# Nanobody designs against a Rhizobium RelE/ParE family toxin

Target, a toxin-antitoxin system toxin of the RelE/ParE family from an unclassified Rhizobium: MKLAVKPAARDDMLLQLSYLAERGGEELGLRFLHAAEQSFVRLLEYPNSGTPTTFGNSKLAGIRSWPVPGFEDIRAYYTVENGSVTILRVLHGRRNVVGILGGN

Starting nanobody, numbered sequentially along the chain: EVQLVESGGGLVQAGGSLRLSCAASGFTISDTIIYWYRQAPGKEREWVAAISALGITFYADSVKGRFTISRDNSKNTVYLQMNSLKPEDTAVYYCNVIRFFNIYSYKRYWGQGTQVTVSS

Folding the sequences together gives this model.
Amino acid sequence: MKLAVKPAARDDMLLQLSYLAERGGEELGLRFLHAAEQSFVRLLEYPNSGTPTTFGNSKLAGIRSWPVPGFEDIRAYYTVENGSVTILRVLHGRRNVVGILGGN
Amino acid sequence: EVQLVESGGGLVQAGGSLRLSCAASGFTISDTIIYWYRQAPGKEREWVAAISALGITFYADSVKGRFTISRDNSKNTVYLQMNSLKPEDTAVYYCNVIRFFNIYSYKRYWGQGTQVTVSS
Repeated sequence: MKLAVKPAARDDMLLQLSYLAERGGEELGLRFLHAAEQSFVRLLEYPNSGTPTTFGNSKLAGIRSWPVPGFEDIRAYYTVENGSVTILRVLHGRRNVVGILGGN
Repeated sequence: EVQLVESGGGLVQAGGSLRLSCAASGFTISDTIIYWYRQAPGKEREWVAAISALGITFYADSVKGRFTISRDNSKNTVYLQMNSLKPEDTAVYYCNVIRFFNIYSYKRYWGQGTQVTVSS
């Protein structure tokens, strides 16, 4: 299994890291980054562990989500294709996730 | 003994390039997060770039598109490729390594720094 992290997901992670570091100190941001990466390692081993995203939207077909341990309001959104796990976004649950993932 | 040694700094004209190296000894970098920071005279130390254990890269807005962080675990070394350098990039550049022992326990290590001077 190979890991791919889309540019938008890297930007999402930096925003979350920066937000957490500003609010709770650098150590909180570091714990988030570490926990997010441990989530990606688990998804490489068990790619279908994530919750399927809304099936009523054809643009979201095949997308799964997985919470970041210890930061459960933050979820990684990903797909699994041809031996690769692709992290599309890393979003807080208060965001408009359906609109964001749908490309609107 | 844990040691981080930065190298590759120097004097370069604006628009030029430099490649910084951070060589680690006393531990392996394979499960570490690595940061580059810089500090200009009279200013606070500022974050520049980071690379995670899985190779995910992050950049400060001021350097995005011009700097590239990379790691070579087989050489126990991290690199910062700096292109399109500006006088504002003049600073001492520090390698900073975060070594995790578990999800709650980590240690931070700093190198001694390497000087980068960009002349106009």

All structures and binding outcomes here are computed predictions, and none comes from an experiment.

## Design 1: L54K

L54K, in CDR2, is predicted to impair binding severely. The original leucine rests against target E37, F40 and V41, and its backbone hydrogen-bonds to E37. With lysine, no reliable binding mode emerges. Despite the nearby glutamate, this helical patch appears to suit a nonpolar side chain better than a charged one.

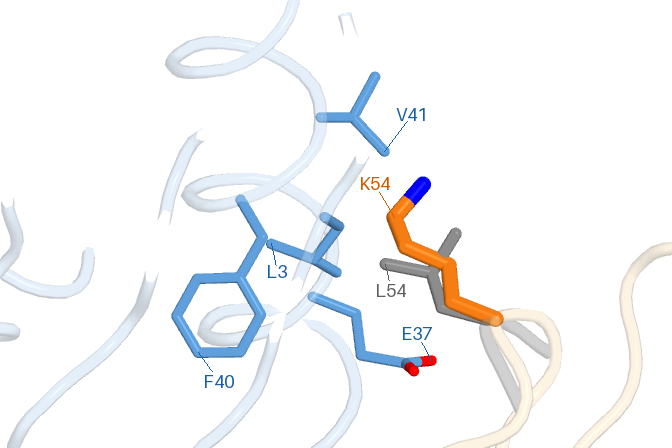
L54K in superimposed designs near target L3, E37, F40 and V41, with the old side chain gray, the new one orange and target residues blue. These views use one predicted model apiece and draw its polar contacts as dashes; the description keeps to bonds found in a majority of the models.

## Design 2: Y106F

Predicted affinity is essentially unchanged by Y106F in CDR3. Removing the hydroxyl costs a hydrogen bond to target E27, but the ring still lies against E27 and L30, suggesting that the bond adds little. The starting sequence remains the working design.

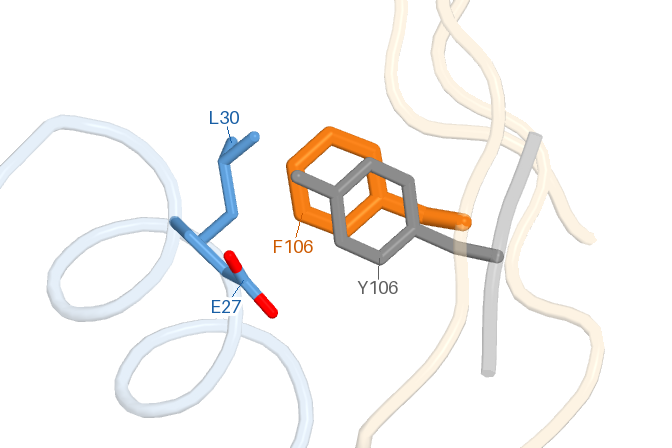
Y106F beside target E27 and L30.

## Design 3: S52R/F58S/Y104K/R108K

With S52R/F58S/Y104K/R108K, computed binding drops sharply, and the nanobody cannot be placed with confidence. In CDR2, a bulky arginine replaces the serine that hydrogen-bonds to target E37, and serine replaces the ring covering target M13, L14 and L33. In CDR3, Y104 only grazes target R31, while R108 pairs with target E26. Crowding and lost nonpolar contact are both plausible causes.

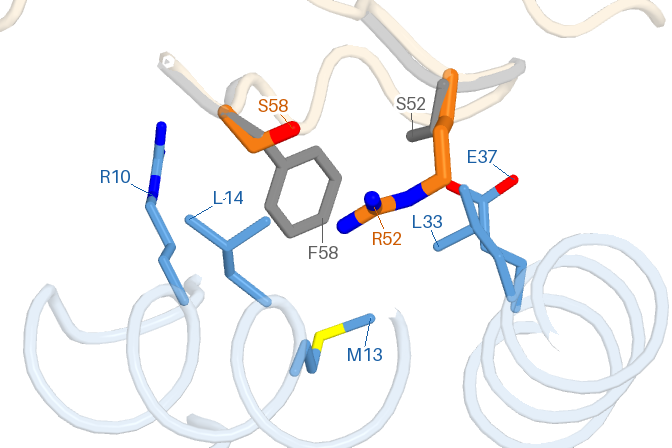
S52R and F58S in superimposed designs near target M13, L14, L33 and E37.

## Design 4: L54V/I56F/F58Q/I98V

The combination L54V/I56F/F58Q/I98V is predicted to be damaging. In CDR2, V54 reaches target L3 but gives up F40, V41 and the backbone bond to E37. F56 trades target F40 for M13, and Q58 keeps only target L14. In CDR3, V98 no longer reaches target L30. Binder W47 and T57 also lose contacts, so the cost may be spread across a thinner interface.

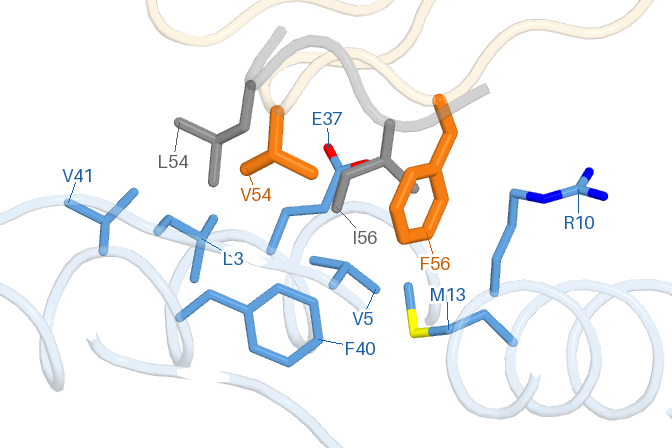
I56F and L54V among target L3, V5, R10, M13, E37 and F40.

## Design 5: F58R/I103S/S105N

Predicted affinity rises with F58R/I103S/S105N, which becomes the working design. R58 in CDR2 keeps target L14, perhaps through its aliphatic stem, but lets go of M13 and L33. In CDR3, S103 only brushes target R31 and H34, where isoleucine lay against H34, and position 105 makes no lasting contact before or after.

Nearby, binder S52 gains target L33, binder I56 exchanges target V5 and F40 for L14, and binder W47 loses L14. These rearrangements do not clearly explain the gain, and no single mutation can be credited.

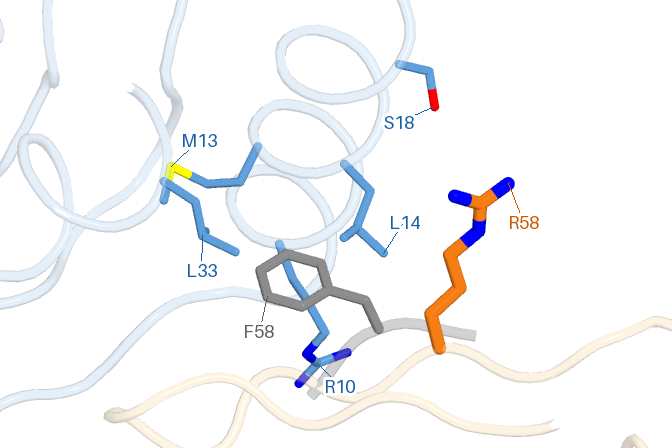
F58R near target R10, M13, L14 and L33.

## Design 6: L54K

On the new working design, L54K is predicted to impair binding. The nanobody docks differently, with K54 touching target E22 and hydrogen-bonding to its backbone, in place of leucine's contacts with target E37 and F40. Lysine thus fails to hold the original site in either background.

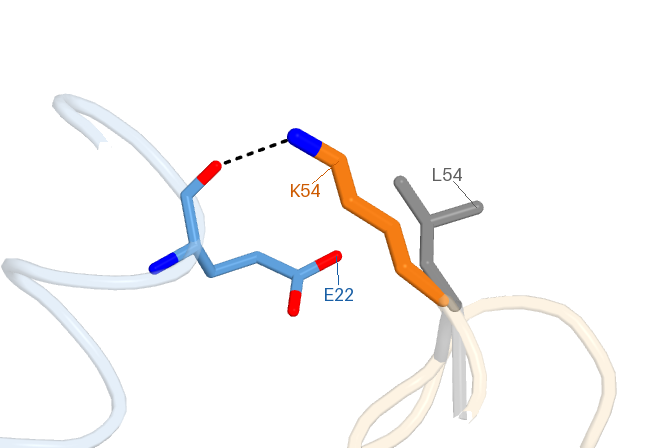
L54K in superimposed designs beside target E22.

## Design 7: F100N

F100N in CDR3 sends computed binding far down, leaving no dependable pose. The phenylalanine covers target L30 and H34, neighbors on one helical face. A small polar amide offers much less surface for that packing, which suggests that the ring is an anchor.

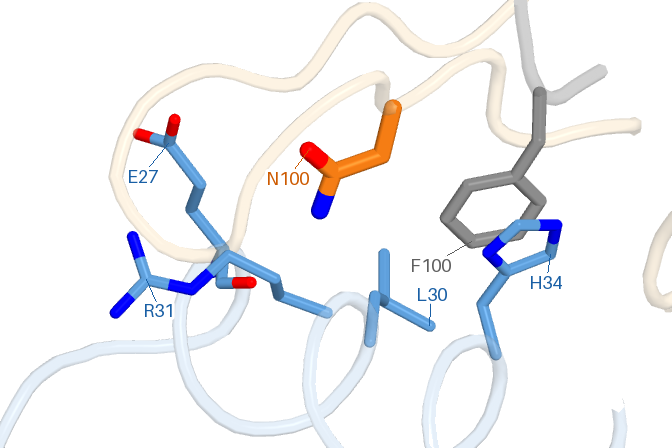
F100N in superimposed designs near target L30, R31 and H34.

## Design 8: L54D

L54D is predicted to be highly damaging, and the binding mode becomes uncertain. Aspartate would remove leucine's nonpolar contact with target F40 and set a negative charge beside target E37. Since lysine also fares poorly, lost hydrophobic packing is the likelier common cause.

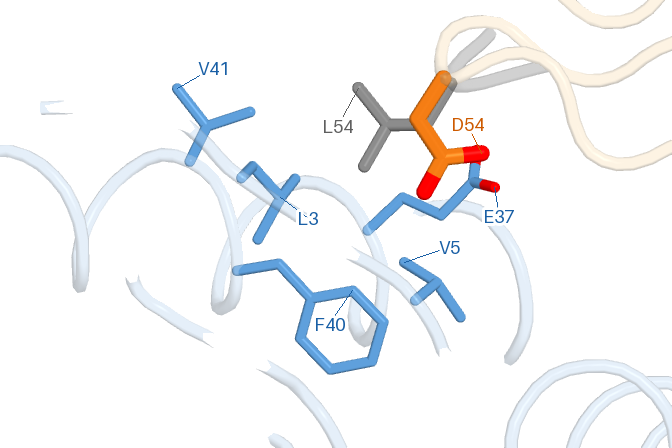
L54D in superimposed designs near target L3, E37, F40 and V41.

## Design 9: A53T

Predicted affinity falls steeply with A53T in CDR2, and no trustworthy complex is obtained. The alanine hydrogen-bonds to target E37 through its backbone. Threonine has the same backbone, so its larger, branched side chain may crowd the site or distort the loop.

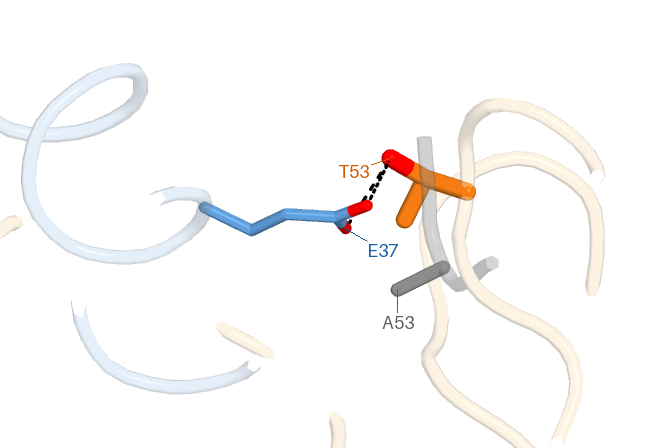
A53T beside target E37.

## Design 10: D31R/L54D/R108P

Computed binding goes down heavily for D31R/L54D/R108P, which has no well-defined pose. Binder D31 in CDR1 hydrogen-bonds to target H34 and Q38, and arginine reverses its charge. Proline cannot form the salt bridge from binder R108 to target E26. L54D is already severely damaging alone in the predictions, so the other two mutations cannot be judged.

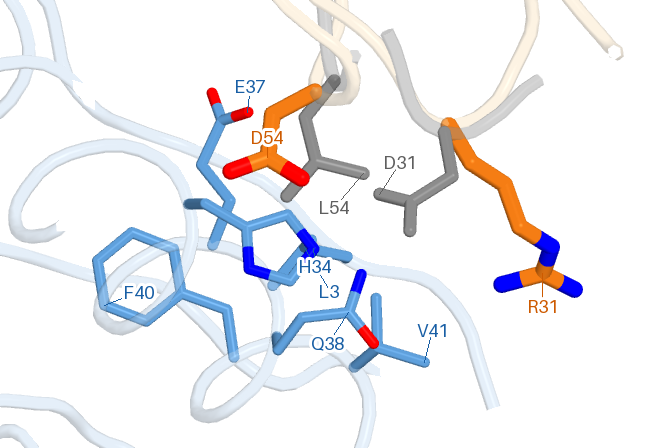
L54D and D31R in superimposed designs near target H34, E37, Q38 and F40.

## Design 11: Y106F

In the present background, Y106F is predicted to improve binding, and it joins the working design. Here the tyrosine touches only target E27, with no hydrogen bond to lose, whereas phenylalanine reaches both E27 and L30. That added nonpolar contact may explain why a mutation that was neutral in design 2 now helps.

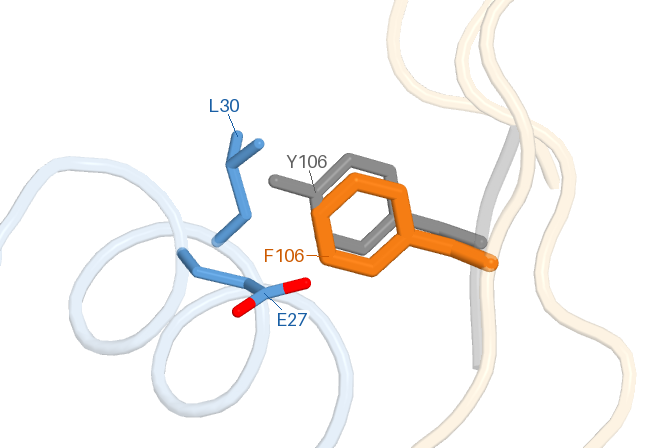
Y106F beside target E27 and L30.

## Design 12: D31N/L54V/I56F/F106L

D31N/L54V/I56F/F106L is predicted to impair binding greatly. Position 31 stays at the fringe of target H34 and Q38. V54 keeps contact with target E37 but loses the backbone bond, along with L3 and F40, while F56 swaps target L14 for V5. L106 leaves target L30 and hardly reaches E27. The pose shifts and binder I33 also loses L30, consistent with looser packing by both CDR2 and CDR3.

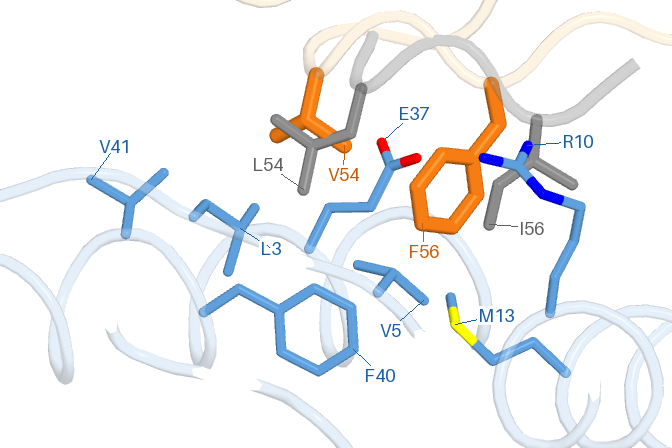
I56F and L54V among target L3, V5, R10, M13, E37 and F40.

## Design 13: I56F/R58A/I98V/Y104D

A large fall in predicted affinity follows I56F/R58A/I98V/Y104D. F56 gains target V5 and F40 but loses L14, and A58 makes neither of arginine's contacts with target L14 and L17. V98 retains target L30, and position 104 still just skims target R31.

Elsewhere, binder I33 loses target L30, binder F100 loses target R31, and the backbone bond from binder L54 to target E37 disappears. Uncovering L14 may contribute, but it is one loss among several.

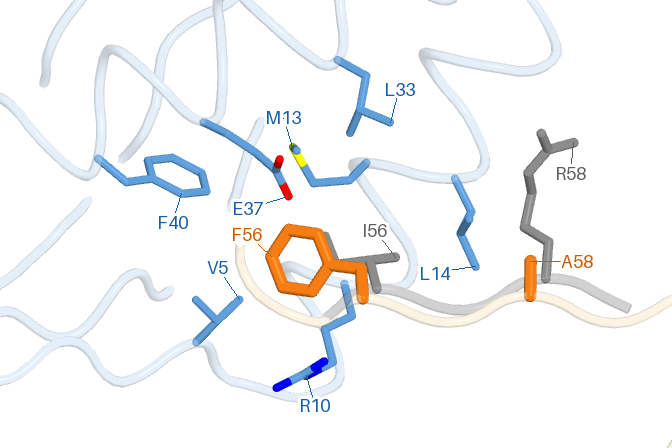
I56F and R58A near target V5, R10, M13, L14 and F40.

## Design 14: L54R/R58F/Y104M

L54R/R58F/Y104M is predicted to be very damaging, and the nanobody takes up another pose. R54 abandons target L3, E37 and F40 for a salt bridge and backbone bond with target E26. F58 lies on target L17, L30 and L33, and M104 moves to target R94 and R95. As in design 6, a positive residue at 54 ends up near a different glutamate, and the new contacts apparently do not replace the old.

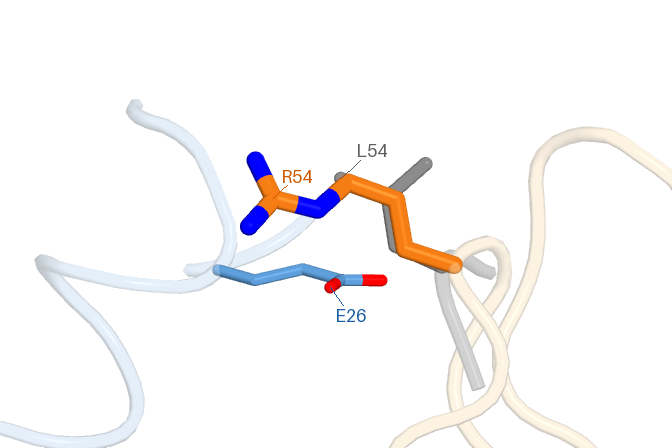
L54R in superimposed designs beside target E26.

## Design 15: I98V/R99K/F101V/K107V

The CDR3 mutations I98V/R99K/F101V/K107V are predicted to be advantageous, and all four enter the working design. The contacts do not account for this: V98 touches target L30 more lightly than isoleucine does, and positions 99, 101 and 107 have no persistent target contact before or after. An indirect effect on loop shape is possible.

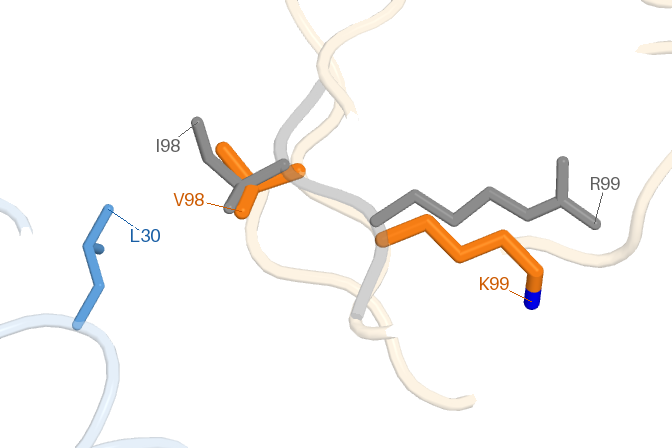
I98V and R99K, with target L30.

## Design 16: S52H/Y104W/R108Q

Computed binding drops far with S52H/Y104W/R108Q, and no convincing pose remains. Histidine puts a ring where the small serine fits against target L33 and bonds to E37. Tryptophan enlarges the side chain now resting on target R31, and glutamine removes the charge paired with target E26. Any of these could be responsible.

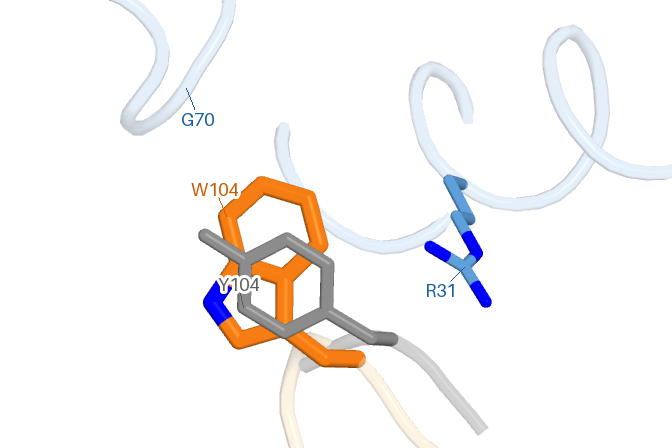
Y104W near target R31 and G70.

## Design 17: S52T/L54F/F100Y/Y104N

For S52T/L54F/F100Y/Y104N, predicted affinity falls substantially. The mutated CDR2 residues hold on: T52 keeps its bond to target E37, and F54 adds target V41 to leucine's contacts. In CDR3, however, Y100 retains only target H34, losing L30 and R31, and N104 also leaves R31.

The pose shifts, pulling binder I56 off target M13 and L14 and moving binder I33 from target L33 to H34. New framework contacts with target E26 and E27 do not seem to offset the lost packing.

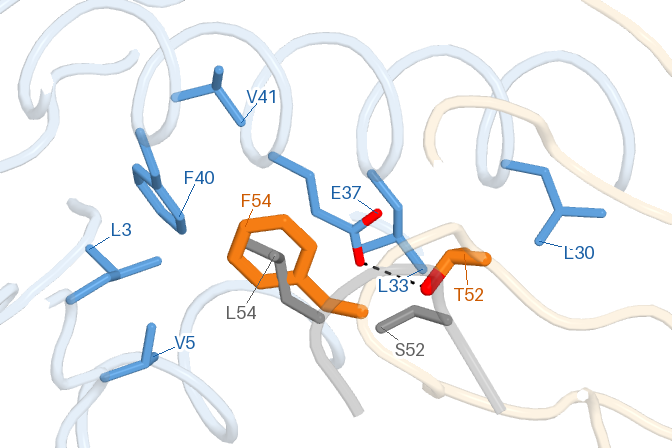
L54F and S52T near target L3, L33, E37, F40 and V41.

## Design 18: Y35F/S52D/L54E/G55H

Y35F/S52D/L54E/G55H is predicted to impair binding drastically, and the nanobody's placement is unresolved. D52 and E54 would bring two negative charges to target E37, making repulsion a likely factor. Histidine also adds bulk where binder G55 skirts target R10. Y35F in CDR1 keeps the ring that meets target L30, but its own effect is unknown.

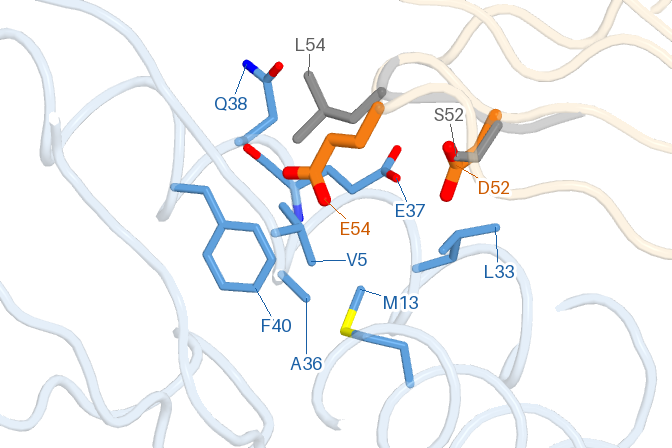
L54E and S52D in superimposed designs near target L33, E37 and F40.

## Design 19: I56V

Computed binding goes down with I56V. Isoleucine spans target R10, M13 and L14, while valine, one carbon smaller, touches only L14. The extra reach appears to matter on this helix, and I56 stays.

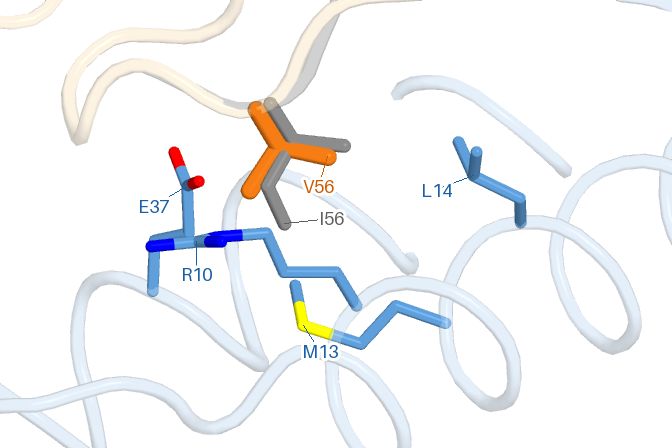
I56V near target R10, M13 and L14.

## The resulting design

The best design carries F58R/I98V/R99K/F101V/I103S/S105N/Y106F/K107V. It is predicted to bind far better than the starting nanobody, with a confidently modelled interface.

Its sequence: EVQLVESGGGLVQAGGSLRLSCAASGFTISDTIIYWYRQAPGKEREWVAAISALGITRYADSVKGRFTISRDNSKNTVYLQMNSLKPEDTAVYYCNVVKFVNSYNFVRYWGQGTQVTVSS

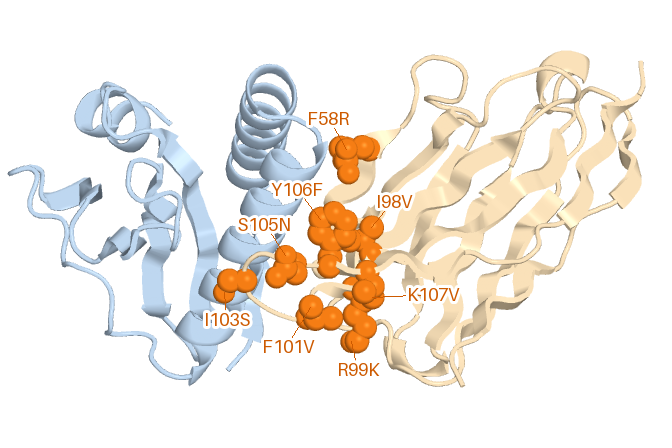
The whole final complex, with the target pale blue, the nanobody pale orange and side chains that differ from the start as orange spheres.

## What the predictions favor

This target favors nonpolar packing on its helices, supported by a few polar links. In CDR2, binder L54 covers target L3, E37 and F40, and binder I56 spans target R10, M13 and L14. Position 58 seems to suit a long side chain such as arginine, which reaches target L14 and L17. Small residues at binder 52 and 53 fit around target E37, which hydrogen-bonds to S52 and to the backbones of A53 and L54.

Target L30 is a second center of packing, met by binder I33, Y35, F100 and F106. Phenylalanine is favored at 100, and at 106 it matches or beats tyrosine, depending on the background. Binder Y104 on target R31 and the salt bridge from binder R108 to target E26 complete the interface, although neither is tested alone.

Single mutations argue against either charge at binder 54, threonine at 53, valine at 56 and asparagine at 100. Bulky or acidic residues at 52 and phenylalanine at 56 also look unfavorable, but appear only in combinations. The predicted gains come from keeping S52 through I56 and F100 intact while varying position 58 and other CDR3 residues, including some that do not touch the target.